Interface mutations in a minibinder against a UspA-like protein

The target is a UspA-like universal stress protein from Thiotrichales, possibly a single domain of it. Its site comprises helical surfaces, a strand and adjoining loops.

Target sequence: MLPNVRKILYATDMGENADIVFRYAISLTHRYNAHLTLVHVTEQLGTFGEALFEAHFPEEKAKQMHTEAVEKVQKKMQSELEAFCINELKNSEVTQHLVESITVIEGHSPAQAIVDYAKTQEIDMIVMGTREHTALGELFIGSVARRVTQLSAIPVLIVPIQSNTSNEES

Starting binder, a 68-residue minibinder: MIKLEEVDYRNMSREEFKRVIAKFLSELTGVDEELLYELLAGMPMNDRKSVMIQLGVIKDYFEEELNQ

The two are predicted to dock like this:
Amino acid sequence: MLPNVRKILYATDMGENADIVFRYAISLTHRYNAHLTLVHVTEQLGTFGEALFEAHFPEEKAKQMHTEAVEKVQKKMQSELEAFCINELKNSEVTQHLVESITVIEGHSPAQAIVDYAKTQEIDMIVMGTREHTALGELFIGSVARRVTQLSAIPVLIVPIQSNTSNEES
Amino acid sequence: MIKLEEVDYRNMSREEFKRVIAKFLSELTGVDEELLYELLAGMPMNDRKSVMIQLGVIKDYFEEELNQ
Repeated sequence: MLPNVRKILYATDMGENADIVFRYAISLTHRYNAHLTLVHVTEQLGTFGEALFEAHFPEEKAKQMHTEAVEKVQKKMQSELEAFCINELKNSEVTQHLVESITVIEGHSPAQAIVDYAKTQEIDMIVMGTREHTALGELFIGSVARRVTQLSAIPVLIVPIQSNTSNEES
Repeated sequence: MIKLEEVDYRNMSREEFKRVIAKFLSELTGVDEELLYELLAGMPMNDRKSVMIQLGVIKDYFEEELNQ
């Protein structure tokens, strides 16, 4: 029985080349007549950030400041992700209906957070980019992407990201 | 004081980035820079944009509380 791809998750770092990976995810979503879930995982400063407030303010105030700071970061990251999505859809004829969800999730382990979220949302395929090449010029799968491939029970598509500075040699 | 908007975080090594963060937070909070650098040692820094946003939020809270 052939698998049915109806829900695709794109996990983005909103980095310099994230638009390239997004375009692959949109293309696949369109071709499969599927829906795209756009996700970014925030890496928390966590107990480090909490300790900074506690070192300078009374415990009760420091706890309140930390809680409020976490909420503000979440809102700013959510706005950034939404703006990224709008920019890409504005530059293509793909309609907004392909993107079903735009979500920032928090996790101390980004790979585990992505896989867990994909499971709860019944995602059929995960799309991610690679990180930059090593100092030796080899394509390197970043630690988060590699860990997702190890943890995921569903297909993971890795989109390689290349430097745009030297295309003549290829 | 380090200005976050001028940090070219995409073009530095992981250790350079952690050093910049430690220096920024030291200037902001008065905590020893080397202590902060050591506390950052275990952090992967895979999402530097997120880290920069978090630093901005922390800065805003410290400045607001110091000005009240």

All structures are computed, and binding effects are predicted from them rather than measured. Each mutant is made from, and compared with, the incumbent, the best binder so far.

Val57Ala impairs predicted binding. Val57, in the binder's third helix, rests against target Ala69, Lys72, Val73 and Lys76. Alanine offers less nonpolar surface, but the mutant yields no reliable pose, so the explanation is uncertain. The starting design remains the incumbent.

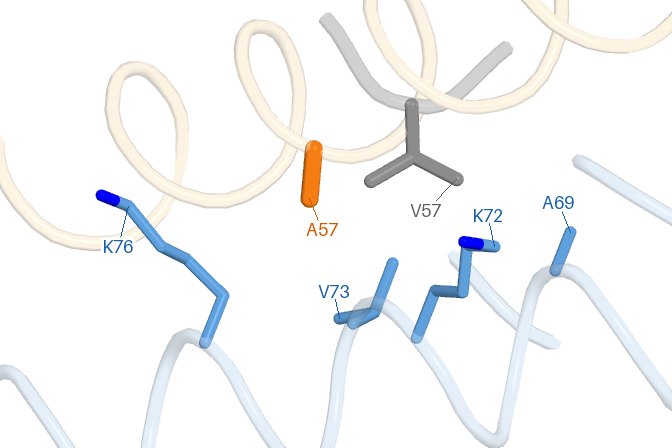
Val57Ala near target Ala69, Lys72, Val73 and Lys76, with the old side chain gray, the new one orange and target residues blue. These views use one predicted model apiece and draw its polar contacts as dashes; some don't hold up in repeat predictions, and the text doesn't count them.

In the Gln54Phe variant, the binder's predicted hold is much stronger. Gln54, also in the third helix, hydrogen-bonds to the backbone of target Glu43 and Leu45. Phenylalanine gives up those bonds and lies against target Leu45, Phe48, Gly49, Ala69 and Val73. This nonpolar pocket probably rewards burial of a ring more than polar bonding. The mutant becomes the incumbent.

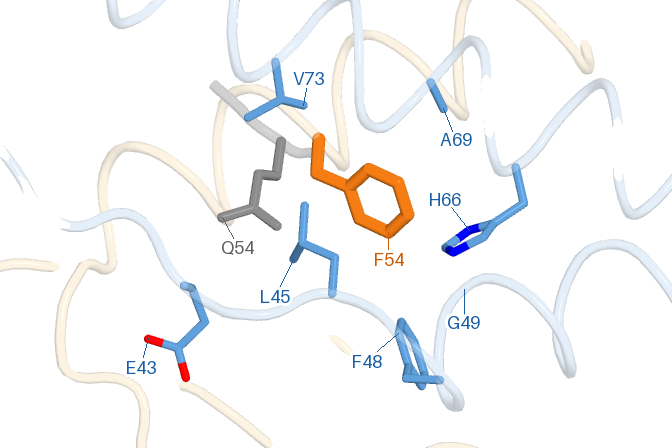
Gln54Phe with target Glu43, Leu45, Phe48, Gly49, Ala69 and Val73.

Ile21Val/Phe54Gln is predicted to reduce affinity sharply. Position 21, in the first helix, makes no persistent target contact with either side chain. Gln54 recovers its backbone bonds but loses target Phe48, Gly49 and Ala69. Given the preceding result, removal of the ring is the likely cause.

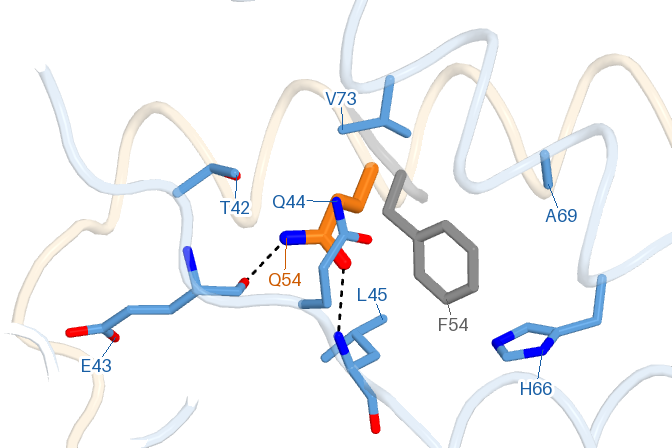
Phe54Gln with target Glu43, Gln44, Leu45, Ala69 and Val73.

With Met45Arg, modelled binding is greatly diminished. Met45, in the loop before the third helix, forms a backbone hydrogen bond with target Glu43. Arginine only grazes that glutamate despite its opposite charge, and binder Asp47 loses its bond to target His40, suggesting a displaced loop.

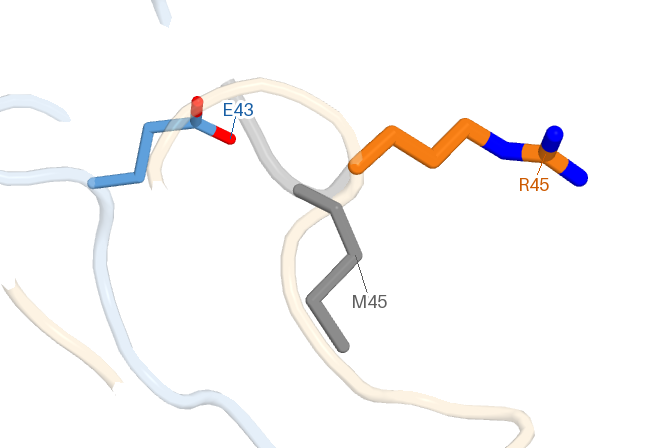
Met45Arg beside target Glu43.

Owing to Ser50Phe, the modelled complex weakens considerably. Ser50, early in the third helix, sits against target Thr42 and Met77 and hydrogen-bonds to the Glu43 backbone. Phenylalanine reaches target Leu45 and Val73 but cannot make that bond, and binder Met45 loses its own. The ring probably crowds the neighboring loop.

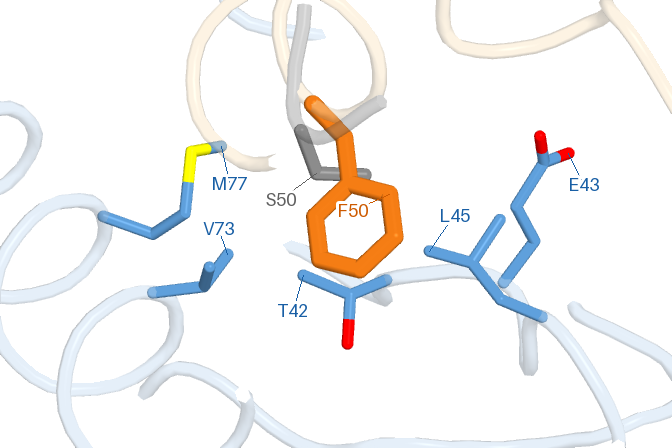
Ser50Phe with target Thr42, Glu43, Leu45, Val73 and Met77.

Asp47Gln severely impairs predicted binding. From the binder loop, Asp47 hydrogen-bonds to target His40 and touches Thr42 and Glu43. Glutamine keeps the backbone bond to Glu43 but loses His40 and Thr42. A short carboxylate apparently fits the histidine better than a longer, neutral amide.

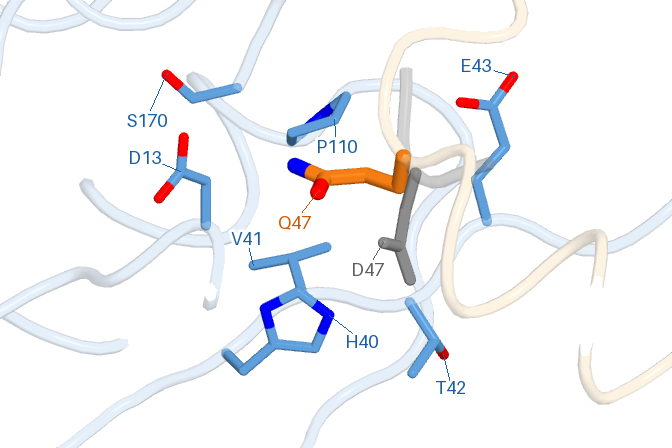
Asp47Gln with target His40, Thr42 and Glu43.

In the Phe54Asp variant, the predicted hold is much weaker. Of the target residues around the ring, aspartate retains only Leu45 and Val73. It underfills the pocket and places a charge among nonpolar groups, both plausible penalties.

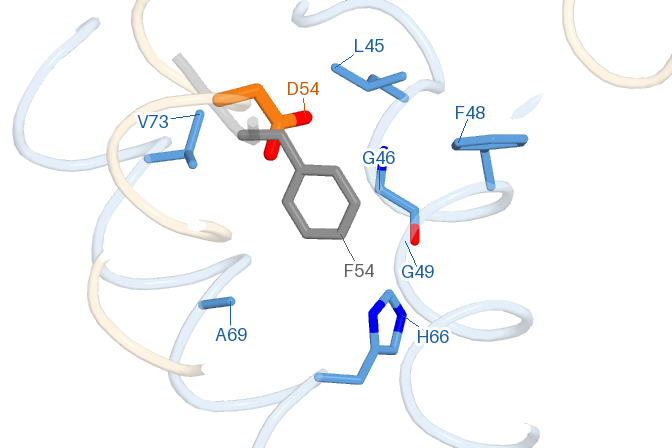
Phe54Asp with target Leu45, Phe48, Gly49, Ala69 and Val73.

Arg10Lys/Met45Glu is predicted to lower affinity substantially. Arg10, in an early binder loop, brushes target Met14 and Gly15, whereas lysine has no lasting contact. Glu45 only skims target Glu43 and Ser143, and the backbone bonds from binder positions 45 and 46 to Glu43 disappear. The mutations are not separated, but either charge at 45 accompanies a disturbed loop.

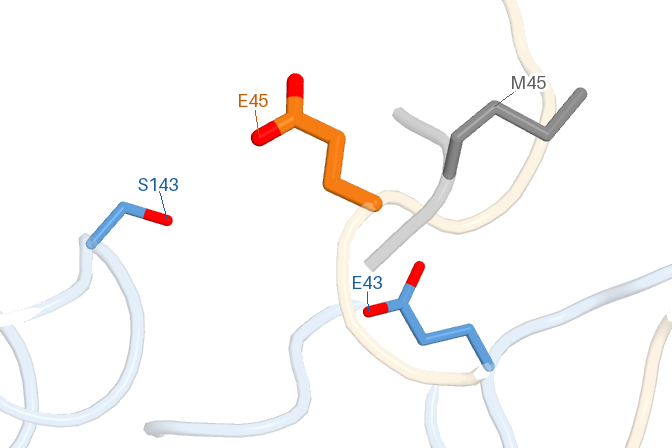
Met45Glu near target Glu43 and Ser143.

With Leu36Phe/Val51Ala, computed binding is greatly diminished. In the second helix, Phe36 turns marginal contact with target Phe48 and Leu52 into packing against Leu52. In the third, Ala51 loses valine's contact with target Glu43. Binder Thr29 and Ser50 also lose hydrogen bonds, and neither mutation can be blamed alone.

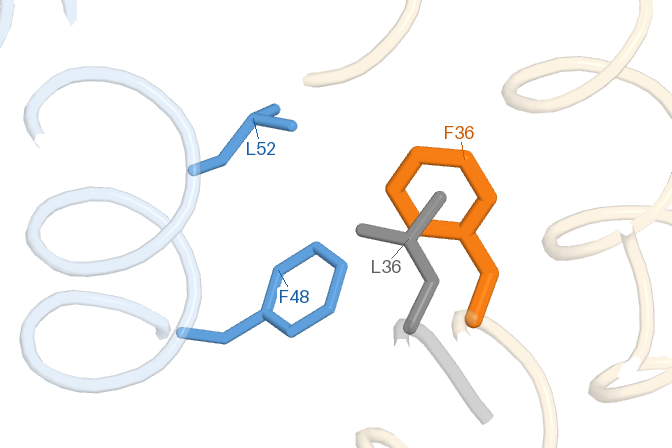
Leu36Phe with target Phe48 and Leu52.

Owing to Val51Glu, the modelled complex weakens markedly. Valine lies against target Glu43, while glutamate makes only a glancing contact with Leu45. Binder Met45 and Asn46 lose their backbone bonds to Glu43, possibly through repulsion between the acids.

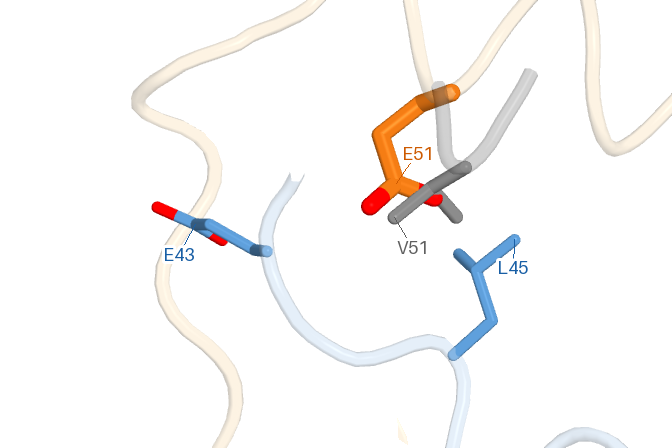
Val51Glu near target Glu43 and Leu45.

Asn46Trp impairs predicted binding. Asn46, in the binder loop, touches target Pro110 and bonds through its backbone to Glu43. Tryptophan keeps both and adds target Val41 and Thr42, but binder Asp47 loses Thr42 and Ser50 loses its bond to Glu43. The bulk seems to come at its neighbors' expense.

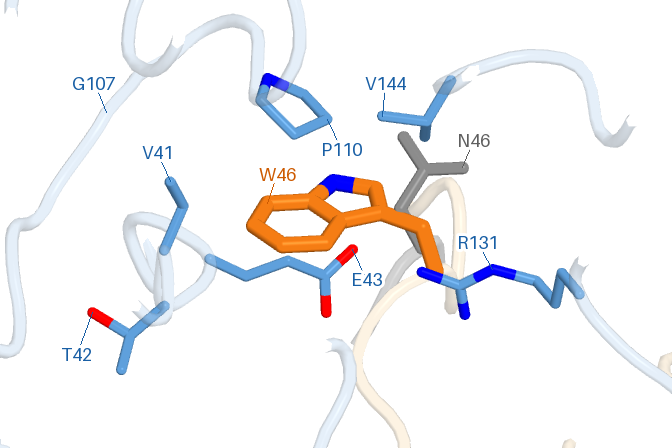
Asn46Trp with target Val41, Thr42, Glu43 and Pro110.

In the Leu40Pro/Asn46Asp variant, the predicted hold is far weaker. Pro40 loses leucine's contact with target Phe48 and may distort the second helix. Asp46 loses the backbone bond and brings a negative charge close to target Glu43. Either change could account for the decline.

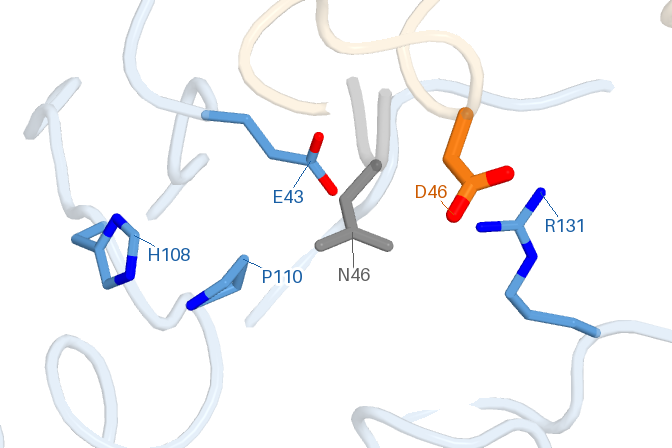
Asn46Asp with target Glu43, His108 and Pro110.

Leu36Phe/Phe62Ser is predicted to reduce affinity. Phe36 again settles against target Leu52. Phe62, late in the third helix, meets the rings of target Phe53, His56 and Phe57, whereas serine scarcely reaches the latter two. Lost aromatic packing is a plausible cause, although Leu36Phe also appears in the earlier, much weaker pair.

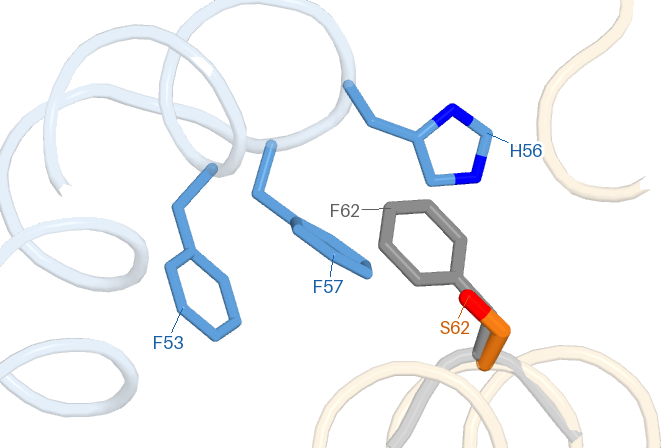
Phe62Ser with target Phe53, His56 and Phe57.

With Leu39Trp/Ile53Tyr, computed binding is essentially unaffected. Trp39, in the second helix, adds target Leu52 to leucine's contacts with Phe48 and Ala51. Tyr53, in the third, keeps target Val73, Lys76 and Met77 and gains a hydrogen bond to Glu80. The contacts do not explain the lack of benefit, and the incumbent stays.

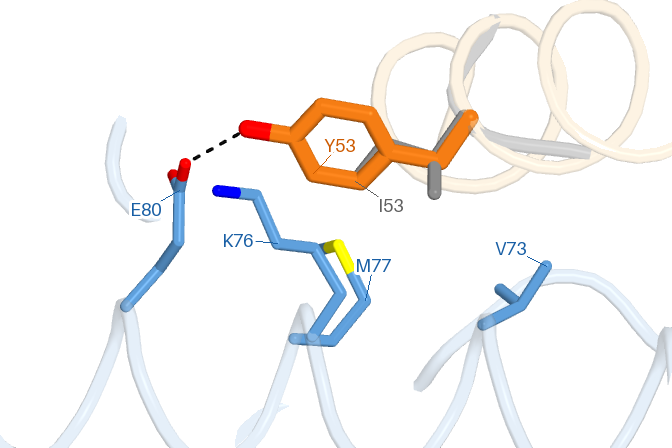
Ile53Tyr with target Val73, Lys76, Met77 and Glu80.

Owing to Ala41Gln/Phe62Tyr, the modelled complex strengthens. Position 41, in the second helix, has no stable target contact before or after. Tyr62 preserves the aromatic packing and adds hydrogen bonds to target His56 and the Leu52 backbone. Its hydroxyl is the likelier contributor, though it is not tested alone. Both mutations enter the incumbent.

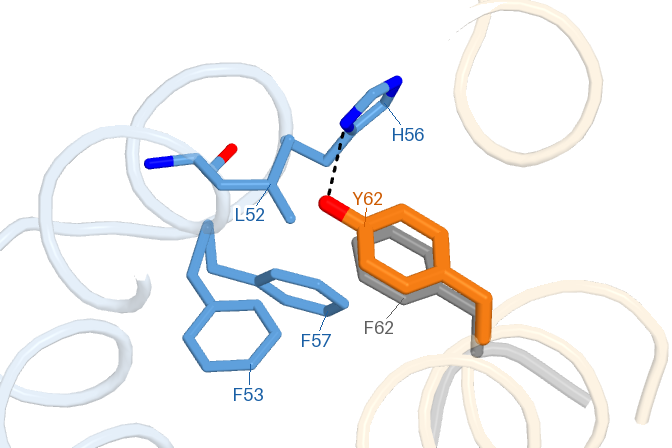
Phe62Tyr with target Leu52, Phe53, His56 and Phe57.

Arg10His/Val31Thr impairs predicted binding. In this incumbent Arg10 hydrogen-bonds to the backbone of target Met14, whereas histidine merely brushes His133. In the loop after the first helix, Thr31 replaces valine's faint contacts with a hydrogen bond to target His56, but binder Thr29 loses its backbone bond there. The new bond may simply displace an existing one.

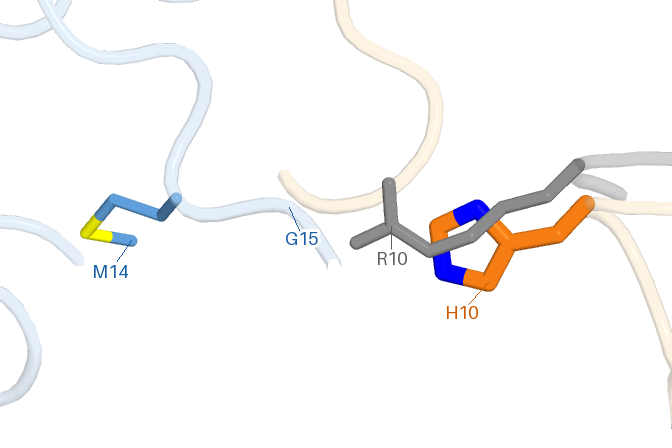
Arg10His near target Met14 and Gly15.

In the Val57Ala/Tyr61Ile variant, the predicted hold is stronger. Ala57 keeps valine's contacts with target Ala69 and Lys72. One turn along the helix, Ile61 retains target Met65 and exchanges Phe53 for Glu68 and Ala69, while binder Glu65 gains packing against target Lys61 and Met65. Smaller side chains may seat the helix more closely. Val57Ala was unfavorable in the starting design, so its effect may depend on its surroundings, or Ile61 may outweigh it. Both are carried forward.

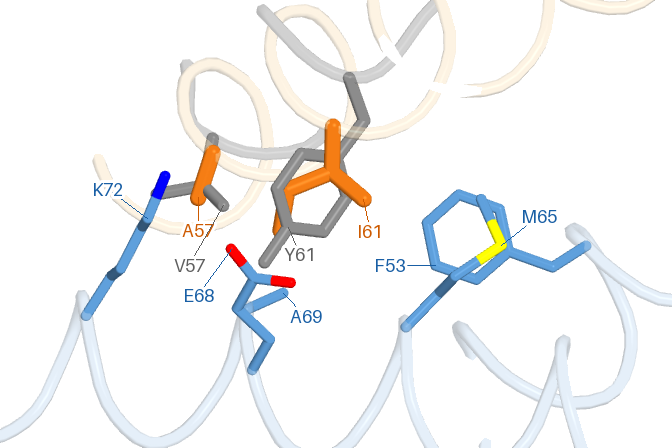
Val57Ala/Tyr61Ile with target Phe53, Met65, Glu68, Ala69 and Lys72.

Lys49Arg is predicted to leave affinity about the same. Both side chains, at the start of the third helix, touch target Met77. Arginine exchanges the salt bridge with target Glu80 for a hydrogen bond to the Met14 backbone, apparently an even trade. Lys49 is retained.

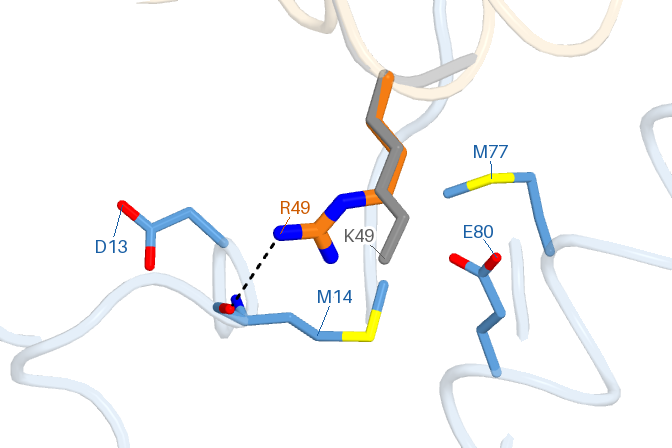
Lys49Arg with target Met14, Met77 and Glu80.

The best design overall carries Ala41Gln/Gln54Phe/Val57Ala/Tyr61Ile/Phe62Tyr. Its interface is modelled with confidence, and it is predicted to bind far better than the starting design.

Final binder sequence: MIKLEEVDYRNMSREEFKRVIAKFLSELTGVDEELLYELLQGMPMNDRKSVMIFLGAIKDIYEEELNQ

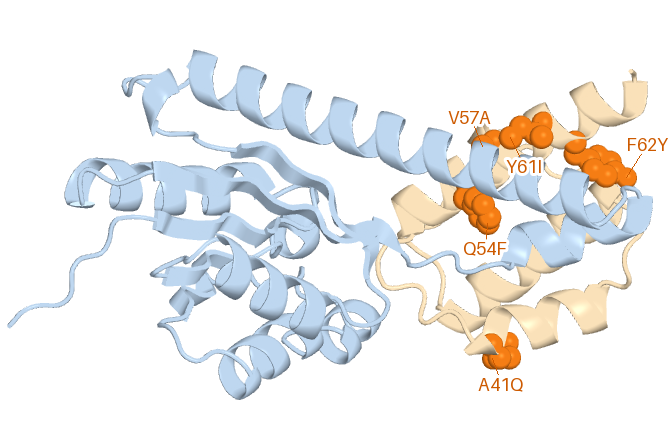
The final complex, with the target pale blue, the binder pale orange and side chains that differ from the start as orange spheres.

The predictions favor a binder with phenylalanine at 54, filling the pocket around target Leu45, Phe48, Ala69 and Val73. They also favor an aromatic at 62, probably best as tyrosine, against target Phe53, His56 and Phe57, and, in this setting, the compact nonpolar pair Ala57 and Ile61. Binder Leu25, Leu36, Leu39 and Leu40 cover target Phe48 and Leu52, while lysine or arginine serves at 49.

The stretch facing the target strand appears least tolerant. There the predictions favor keeping binder Met45, Asn46, Asp47, Ser50 and Val51, which together engage target His40, Thr42 and Glu43. They disfavor polar residues at 54, charge at 45, glutamine at 47, added bulk at 46 or 50, and new acids beside target Glu43. Extra contacts bring no predicted benefit when they cost the hydrogen bonds along this strand.